The surface this nanobody covers on its target, an NADPH-dependent FMN reductase-like domain-containing protein, is made of helices, a strand and a bit of loop, with aromatic side chains set among many charged ones. All structures and binding outcomes here are computed, not measured.

Target: MLIYIIVGSVREGRTAIKVANWVFDYLKQHHQSSIQVELIDLKEWNLALFAGSHPPATGIYDLPKQQAWADKIAQAHAFILISPEYNHGYSPALKNALDYLGKEWKNKPVAFIGYGSTNGSRSISQIRQVTSSLDMIDPNAVIEIRDIFKRNKEDKFEPNEFEIKALDGMVEKLKKYAIN

Starting nanobody: QVQLVESGGGLVQPGGSLRLSCVASGFTSRTFSVQNMGWFRQAPGKEREGLSRIGNVGIEKTSYSDSVKGRFTISRDNAKNTVYLQMNSLKPEDTAVYYCARLPTFSDWDPRNLYWGQGTQVTVSS

Structure prediction before any mutation:
Amino acid sequence: MLIYIIVGSVREGRTAIKVANWVFDYLKQHHQSSIQVELIDLKEWNLALFAGSHPPATGIYDLPKQQAWADKIAQAHAFILISPEYNHGYSPALKNALDYLGKEWKNKPVAFIGYGSTNGSRSISQIRQVTSSLDMIDPNAVIEIRDIFKRNKEDKFEPNEFEIKALDGMVEKLKKYAIN
Amino acid sequence: QVQLVESGGGLVQPGGSLRLSCVASGFTSRTFSVQNMGWFRQAPGKEREGLSRIGNVGIEKTSYSDSVKGRFTISRDNAKNTVYLQMNSLKPEDTAVYYCARLPTFSDWDPRNLYWGQGTQVTVSS
Repeated sequence: MLIYIIVGSVREGRTAIKVANWVFDYLKQHHQSSIQVELIDLKEWNLALFAGSHPPATGIYDLPKQQAWADKIAQAHAFILISPEYNHGYSPALKNALDYLGKEWKNKPVAFIGYGSTNGSRSISQIRQVTSSLDMIDPNAVIEIRDIFKRNKEDKFEPNEFEIKALDGMVEKLKKYAIN
Repeated sequence: QVQLVESGGGLVQPGGSLRLSCVASGFTSRTFSVQNMGWFRQAPGKEREGLSRIGNVGIEKTSYSDSVKGRFTISRDNAKNTVYLQMNSLKPEDTAVYYCARLPTFSDWDPRNLYWGQGTQVTVSS
């Protein structure tokens, strides 16, 4: 089973990459016998704002990088979406990446990791409306990171015991629905 | 099953050139095109050293270590599932086993996170 960890923030000094590195390193160390993980950095992909002439549901992909993004996403069996809360919402880069495609998301389980002023609760709530519209499977696997600024030391995110236990549970929920 | 096979190594004099190839079997050209690829080397008794990387078709970037910048060029041919390393102005210290690798992300050089080829020997001596 291949899980993509999507880094949903692209700004300079973003905390999302540090959270994603923790998730990637932890899952490689502790779950490598049952899953494969790949980190997907939207900053590296640099997807232009969606301006396609066809709704992505048609499967007609005519934007630069759109077909490459489709080919990448199609390989994953499950997703972990990492996003800060921005203005009660979520990252515009993550919204754009989700909007680029249609069928490649369909029937795949998705989990959410959020942080920010409400521990990311509002951002996750809004992302769930989008993933629901894309026919993704939501097993209710969520991590809302508290006190993000206290955990963001020396270029690393420092998880607590509850977040670690929640990540183990998140993987088990994704595994339940990714292989049917 | 995905396999990475390097070729093009050999013996060359200082100042000479070689072109290494890495063929990735088990991919279609489309699935290969969305892989990040890199070149590494390992001299006897030393750790593997990252040399160069090339992003997938969606990223379209290259990067080089300071030790090879300006002398080595990475490229790819997605129709042939192949990554190349053109090595110019070779020095005796370039003597090593050269490996291609598949990278999870373009920015990750950690050897523990990579998927490795078999290696090809390059020897630079007069």

Numbering runs sequentially along each chain, not by an antibody scheme. Each step edits the parent, meaning the best binder so far.

The V34Q/T105Y variant is predicted to bind far more weakly than the parent. In the parent, CDR1 Val34 rests against the target's Ala68, Asp71 and Lys72, with a backbone hydrogen bond to Lys72, while CDR3 Thr105 touches target Leu39. The variant cannot be placed reliably. Either larger side chain could be a poor fit, and this step cannot separate them.

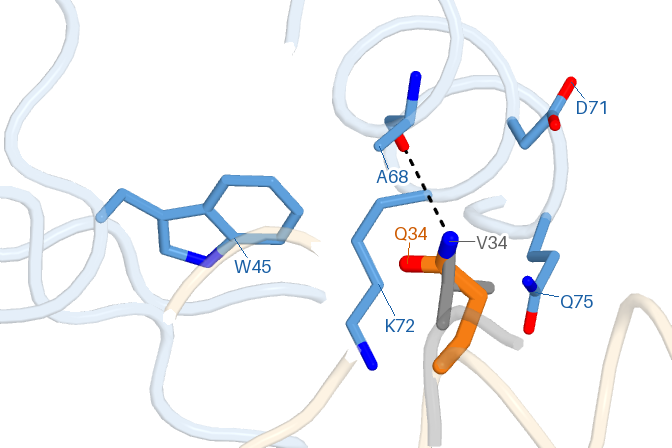
V34Q near target Ala68, Asp71 and Lys72, with the old side chain gray, the new one orange and target residues blue. Only one of the repeated predictions is pictured each time, with dashes for its possible hydrogen bonds; only those that persist from model to model count as bonds in the text.

Per the model, N56Y probably impairs recognition severely. CDR2 Asn56 lies against target Trp45, and with tyrosine no dependable complex emerges. A ring beside tryptophan sounds attractive, but there may be no room for one.

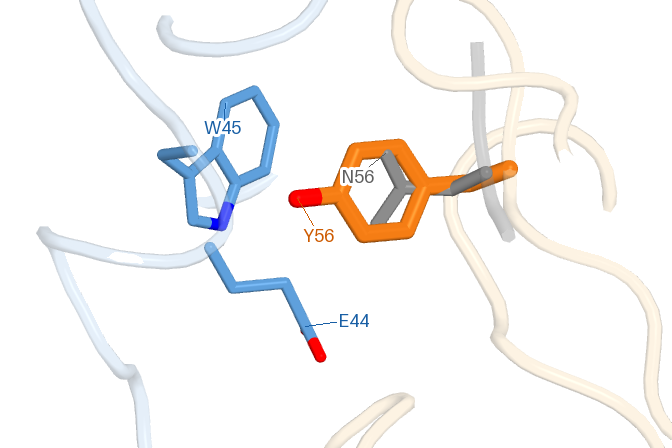
N56Y beside target Glu44 and Trp45.

In this model, P104N appears to leave the binder better at binding, and it is carried forward. Both proline and asparagine at this CDR3 position lean on target Phe24, so the contacts don't explain the gain. Removing proline's backbone constraint might let the loop settle more comfortably.

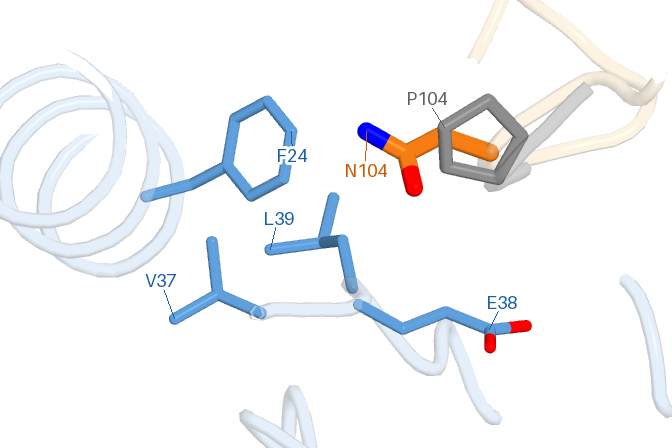
P104N with target Phe24, Glu38 and Leu39.

For T31R/I59V, the computed verdict is detrimental. In CDR1, Arg31 keeps threonine's contact with target Gln75 and adds a hydrogen bond to it. In CDR2, Val59 still meets target Glu44, as isoleucine does. Valine's smaller surface or the cost of ordering a flexible arginine could outweigh the new bond, but neither edit is isolated.

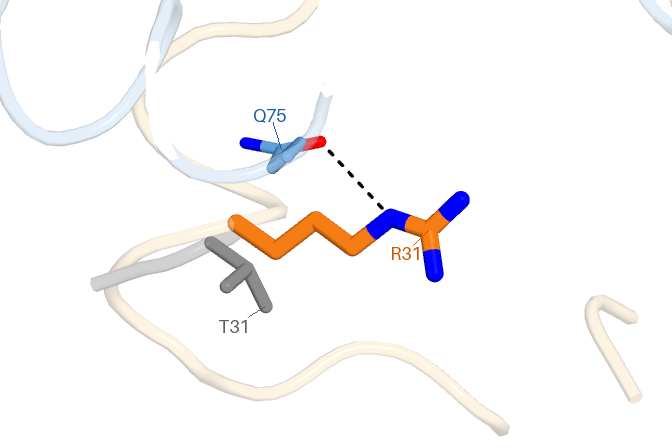
T31R next to target Gln75.

The N104H variant is predicted to bind about as well as the parent, so Asn104 stays. Histidine takes over the contact with target Phe24. That a ring and an amide do equally well suggests the earlier gain owes more to losing proline than to asparagine itself.

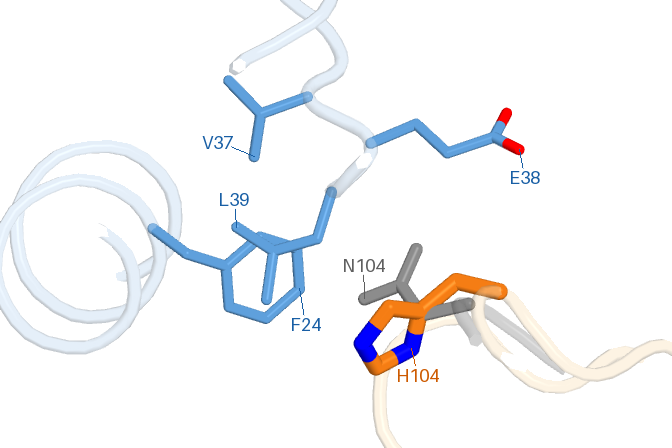
N104H with target Phe24, Glu38 and Leu39.

R30G/N56Y probably does heavy damage to recognition, according to the model. The parent's CDR1 Arg30 touches target Gln67 and forms a salt bridge with target Asp71, which glycine cannot do. Tyrosine again replaces the asparagine facing target Trp45, and the binding mode becomes uncertain. Since N56Y is very costly alone, we can't tell how much Arg30 matters.

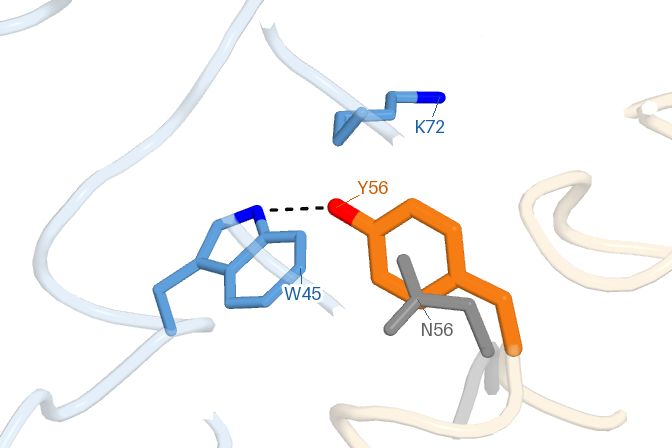
N56Y, from the R30G/N56Y pair, near target Trp45 and Lys72.

F106L appears to leave the modelled binder no better or worse, and it is not kept. The backbone of this CDR3 residue hydrogen bonds to target Glu44 with either side chain. Leucine adds some packing against that glutamate, while binder Ser107 loses a hydrogen bond to it. The two changes may cancel, and the ring seems dispensable.

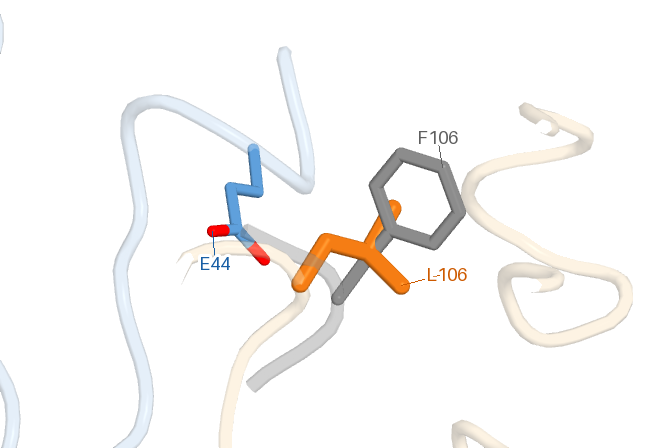
F106L beside target Glu44.

The predicted verdict on N36H is strongly detrimental. CDR1 Asn36 only grazes target Glu44, yet the histidine variant has no trustworthy docked position. So light a contact doesn't explain the loss. Perhaps the compact amide supports the binder's own loops in a space too tight for a ring.

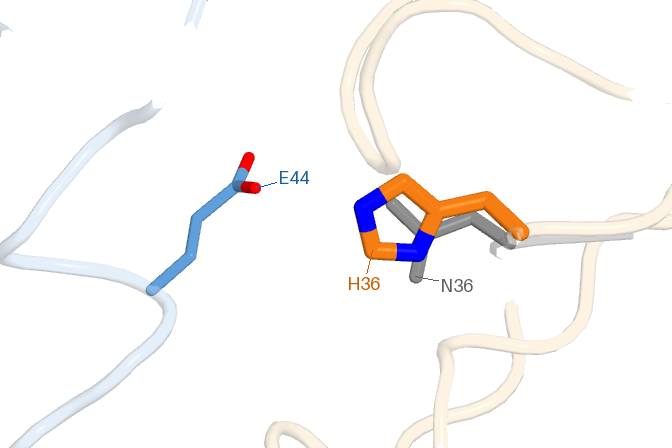
N36H near target Glu44.

The V34M variant is expected to be a weaker binder than the parent. Methionine keeps valine's contacts with target Ala68, Asp71 and Lys72, including the backbone hydrogen bond, but neighboring binder Gln35 loses its hydrogen bond to target Gln75. The longer side chain may nudge CDR1 out of position, so being hydrophobic is apparently not enough here.

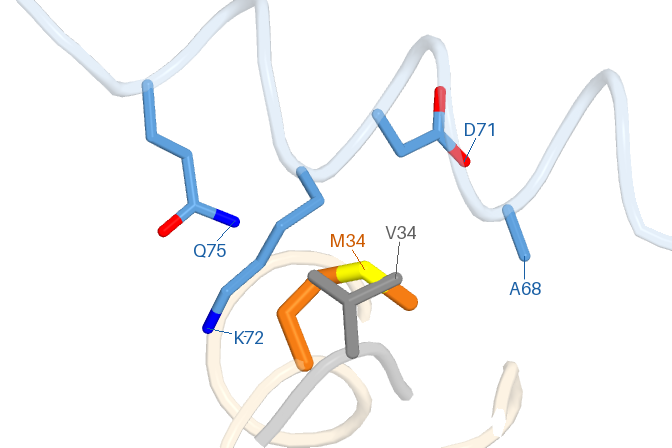
V34M among target Ala68, Asp71, Lys72 and Gln75.

Per the model, S107I probably impairs recognition. CDR3 Ser107 hydrogen bonds to target Glu44 through both backbone and side chain. Isoleucine makes neither bond and merely brushes target Asp41 and Glu44. This acidic spot likely prefers a small hydroxyl donor to a branched hydrocarbon.

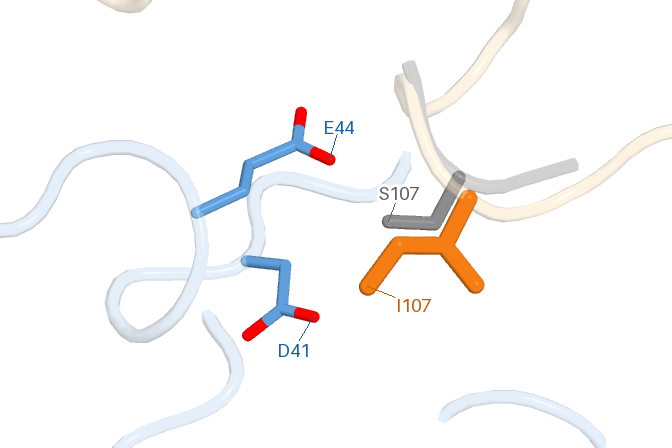
S107I facing target Asp41 and Glu44.

In this model, N36Y appears to leave the binder far worse at binding. Asparagine's faint contact with target Glu44 gives way to a complex too uncertain to interpret. Histidine and tyrosine both fare badly, which supports the idea that space at this position is limited.

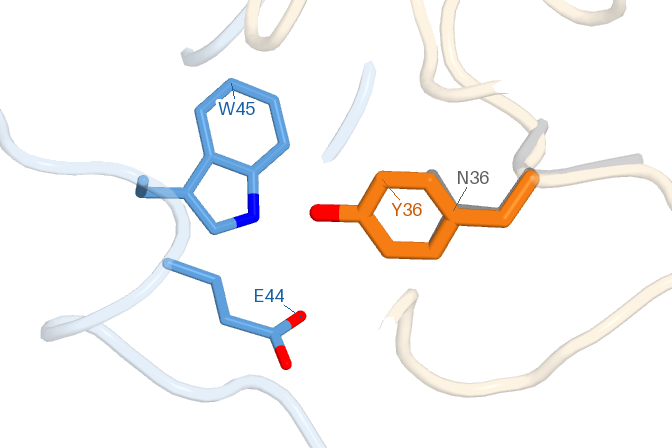
N36Y near target Glu44 and Trp45.

G58R comes out of the calculation as strongly detrimental. CDR2 Gly58 makes a backbone hydrogen bond to target Lys65, and with arginine the model finds no convincing arrangement. A long, positive side chain could crowd the site, repel the lysine, or both.

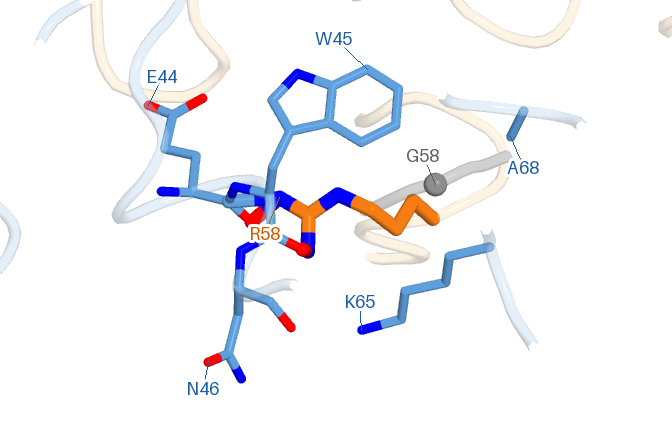
G58R with target Trp45, Lys65 and Ala68.

The G58A variant is predicted to be a stronger binder and becomes the parent, with P104N retained. Alanine preserves the backbone hydrogen bond to target Lys65 and adds packing against target Trp45 and Lys65. Its methyl group plausibly fills a small gap that glycine leaves empty, without arginine's bulk or charge.

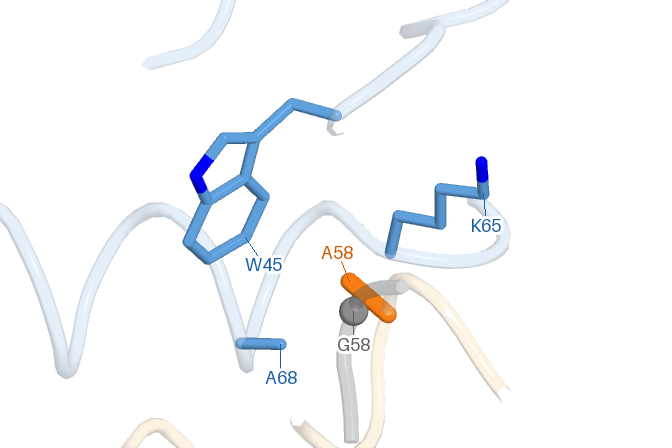
G58A with target Trp45, Lys65 and Ala68.

The model suggests that I59K sharply impairs recognition. Lysine might look like a natural partner for target Glu44, but it hardly reaches the residue that isoleucine sits against. Binder Gln35 gains a hydrogen bond to target Lys72. Meanwhile, the binder's Asn56 leaves target Trp45, its Ala58 loses the bond to target Lys65, and its Thr105 comes off target Leu39. Such scattered losses suggest that the whole binder shifts.

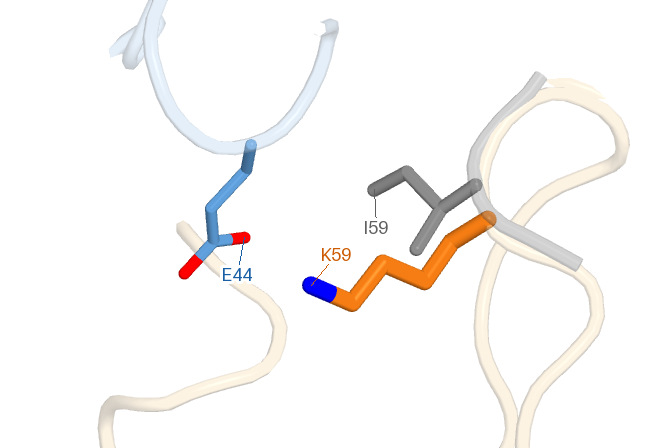
I59K beside target Glu44.

S33R/D110G appears to leave the modelled binder far better at binding, and both edits are carried forward. CDR1 Ser33 has no lasting target contact, whereas Arg33 forms a salt bridge with target Asp71. CDR3 position 110 makes no consistent contact as either aspartate or glycine. Elsewhere, binder Val34 now reaches target Trp45 and binder Gln35 hydrogen bonds to target Lys72, although binder Arg102 also comes near that like-charged lysine.

The salt bridge is the most visible explanation, but removing an aspartate could also reshape CDR3 or ease repulsion from the target's acidic residues. The credit belongs to the pair.

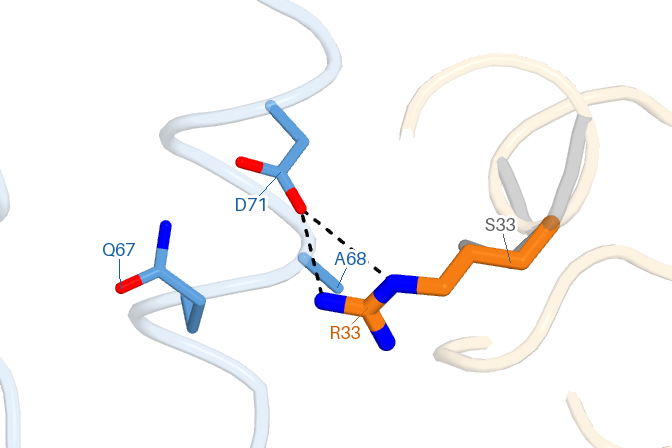
S33R near target Gln67, Ala68 and Asp71.

For N56P/T105Y, the computed verdict is strongly detrimental. Binder Pro56 still touches target Trp45, and binder Tyr105 extends threonine's contact with target Leu39 to Ile17 and Glu44. Binder Ile59 also picks up target Trp45. However, the hydrogen bonds from binder Gln35 to target Lys72 and from binder Ala58 to target Lys65 disappear. Proline may distort CDR2, or tyrosine may wedge the partners into a poorer fit. Either way, extra contact does not guarantee a better interface.

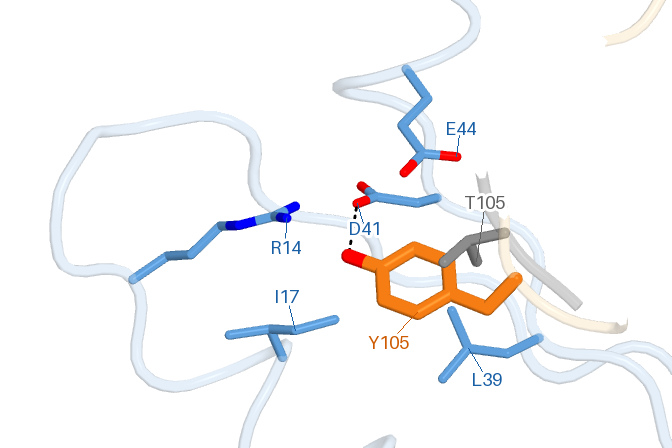
T105Y among target Ile17, Leu39 and Glu44.

The best design overall is S33R/G58A/P104N/D110G. Its complex is modelled with confidence, and it is predicted to bind far better than the starting nanobody.

Final sequence: QVQLVESGGGLVQPGGSLRLSCVASGFTSRTFRVQNMGWFRQAPGKEREGLSRIGNVAIEKTSYSDSVKGRFTISRDNAKNTVYLQMNSLKPEDTAVYYCARLNTFSDWGPRNLYWGQGTQVTVSS

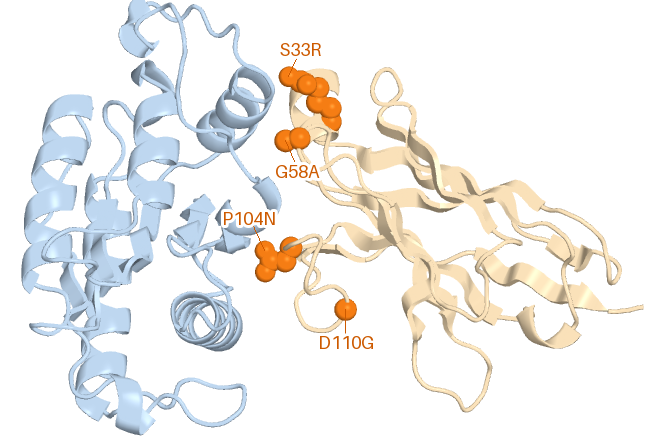
The whole final complex, with the target pale blue, the binder pale orange and side chains that differ from the start as orange spheres.

The predictions favor a CDR1 that combines charge with compact packing along the target helix. Binder Arg30 and Arg33 pair with target Asp71, and binder Gln35 hydrogen bonds to target Lys72 and Gln75. At position 34, short, branched valine does better than methionine. Around target Glu44, Trp45 and Lys65, CDR2 does best with modest, uncharged side chains: Asn56, Ala58 and hydrophobic Ile59.

In CDR3, the predictions favor asparagine or histidine over proline at 104, against target Phe24, and a small hydrogen bond donor at 107, facing target Glu44. Position 106 bonds through its backbone and accepts phenylalanine or leucine. The final model also shows binder Thr105 on target Leu39, and salt bridges from binder Arg102 and Arg112 to target Glu38 and Asp25 respectively, though no step isolates their value.

On the binder, the predictions argue against rings at 36 or 56, long positive side chains at 58 or 59, and a bulky hydrophobic residue at 107. Tyrosine at 105 is suspect too, but it only ever appears alongside another edit.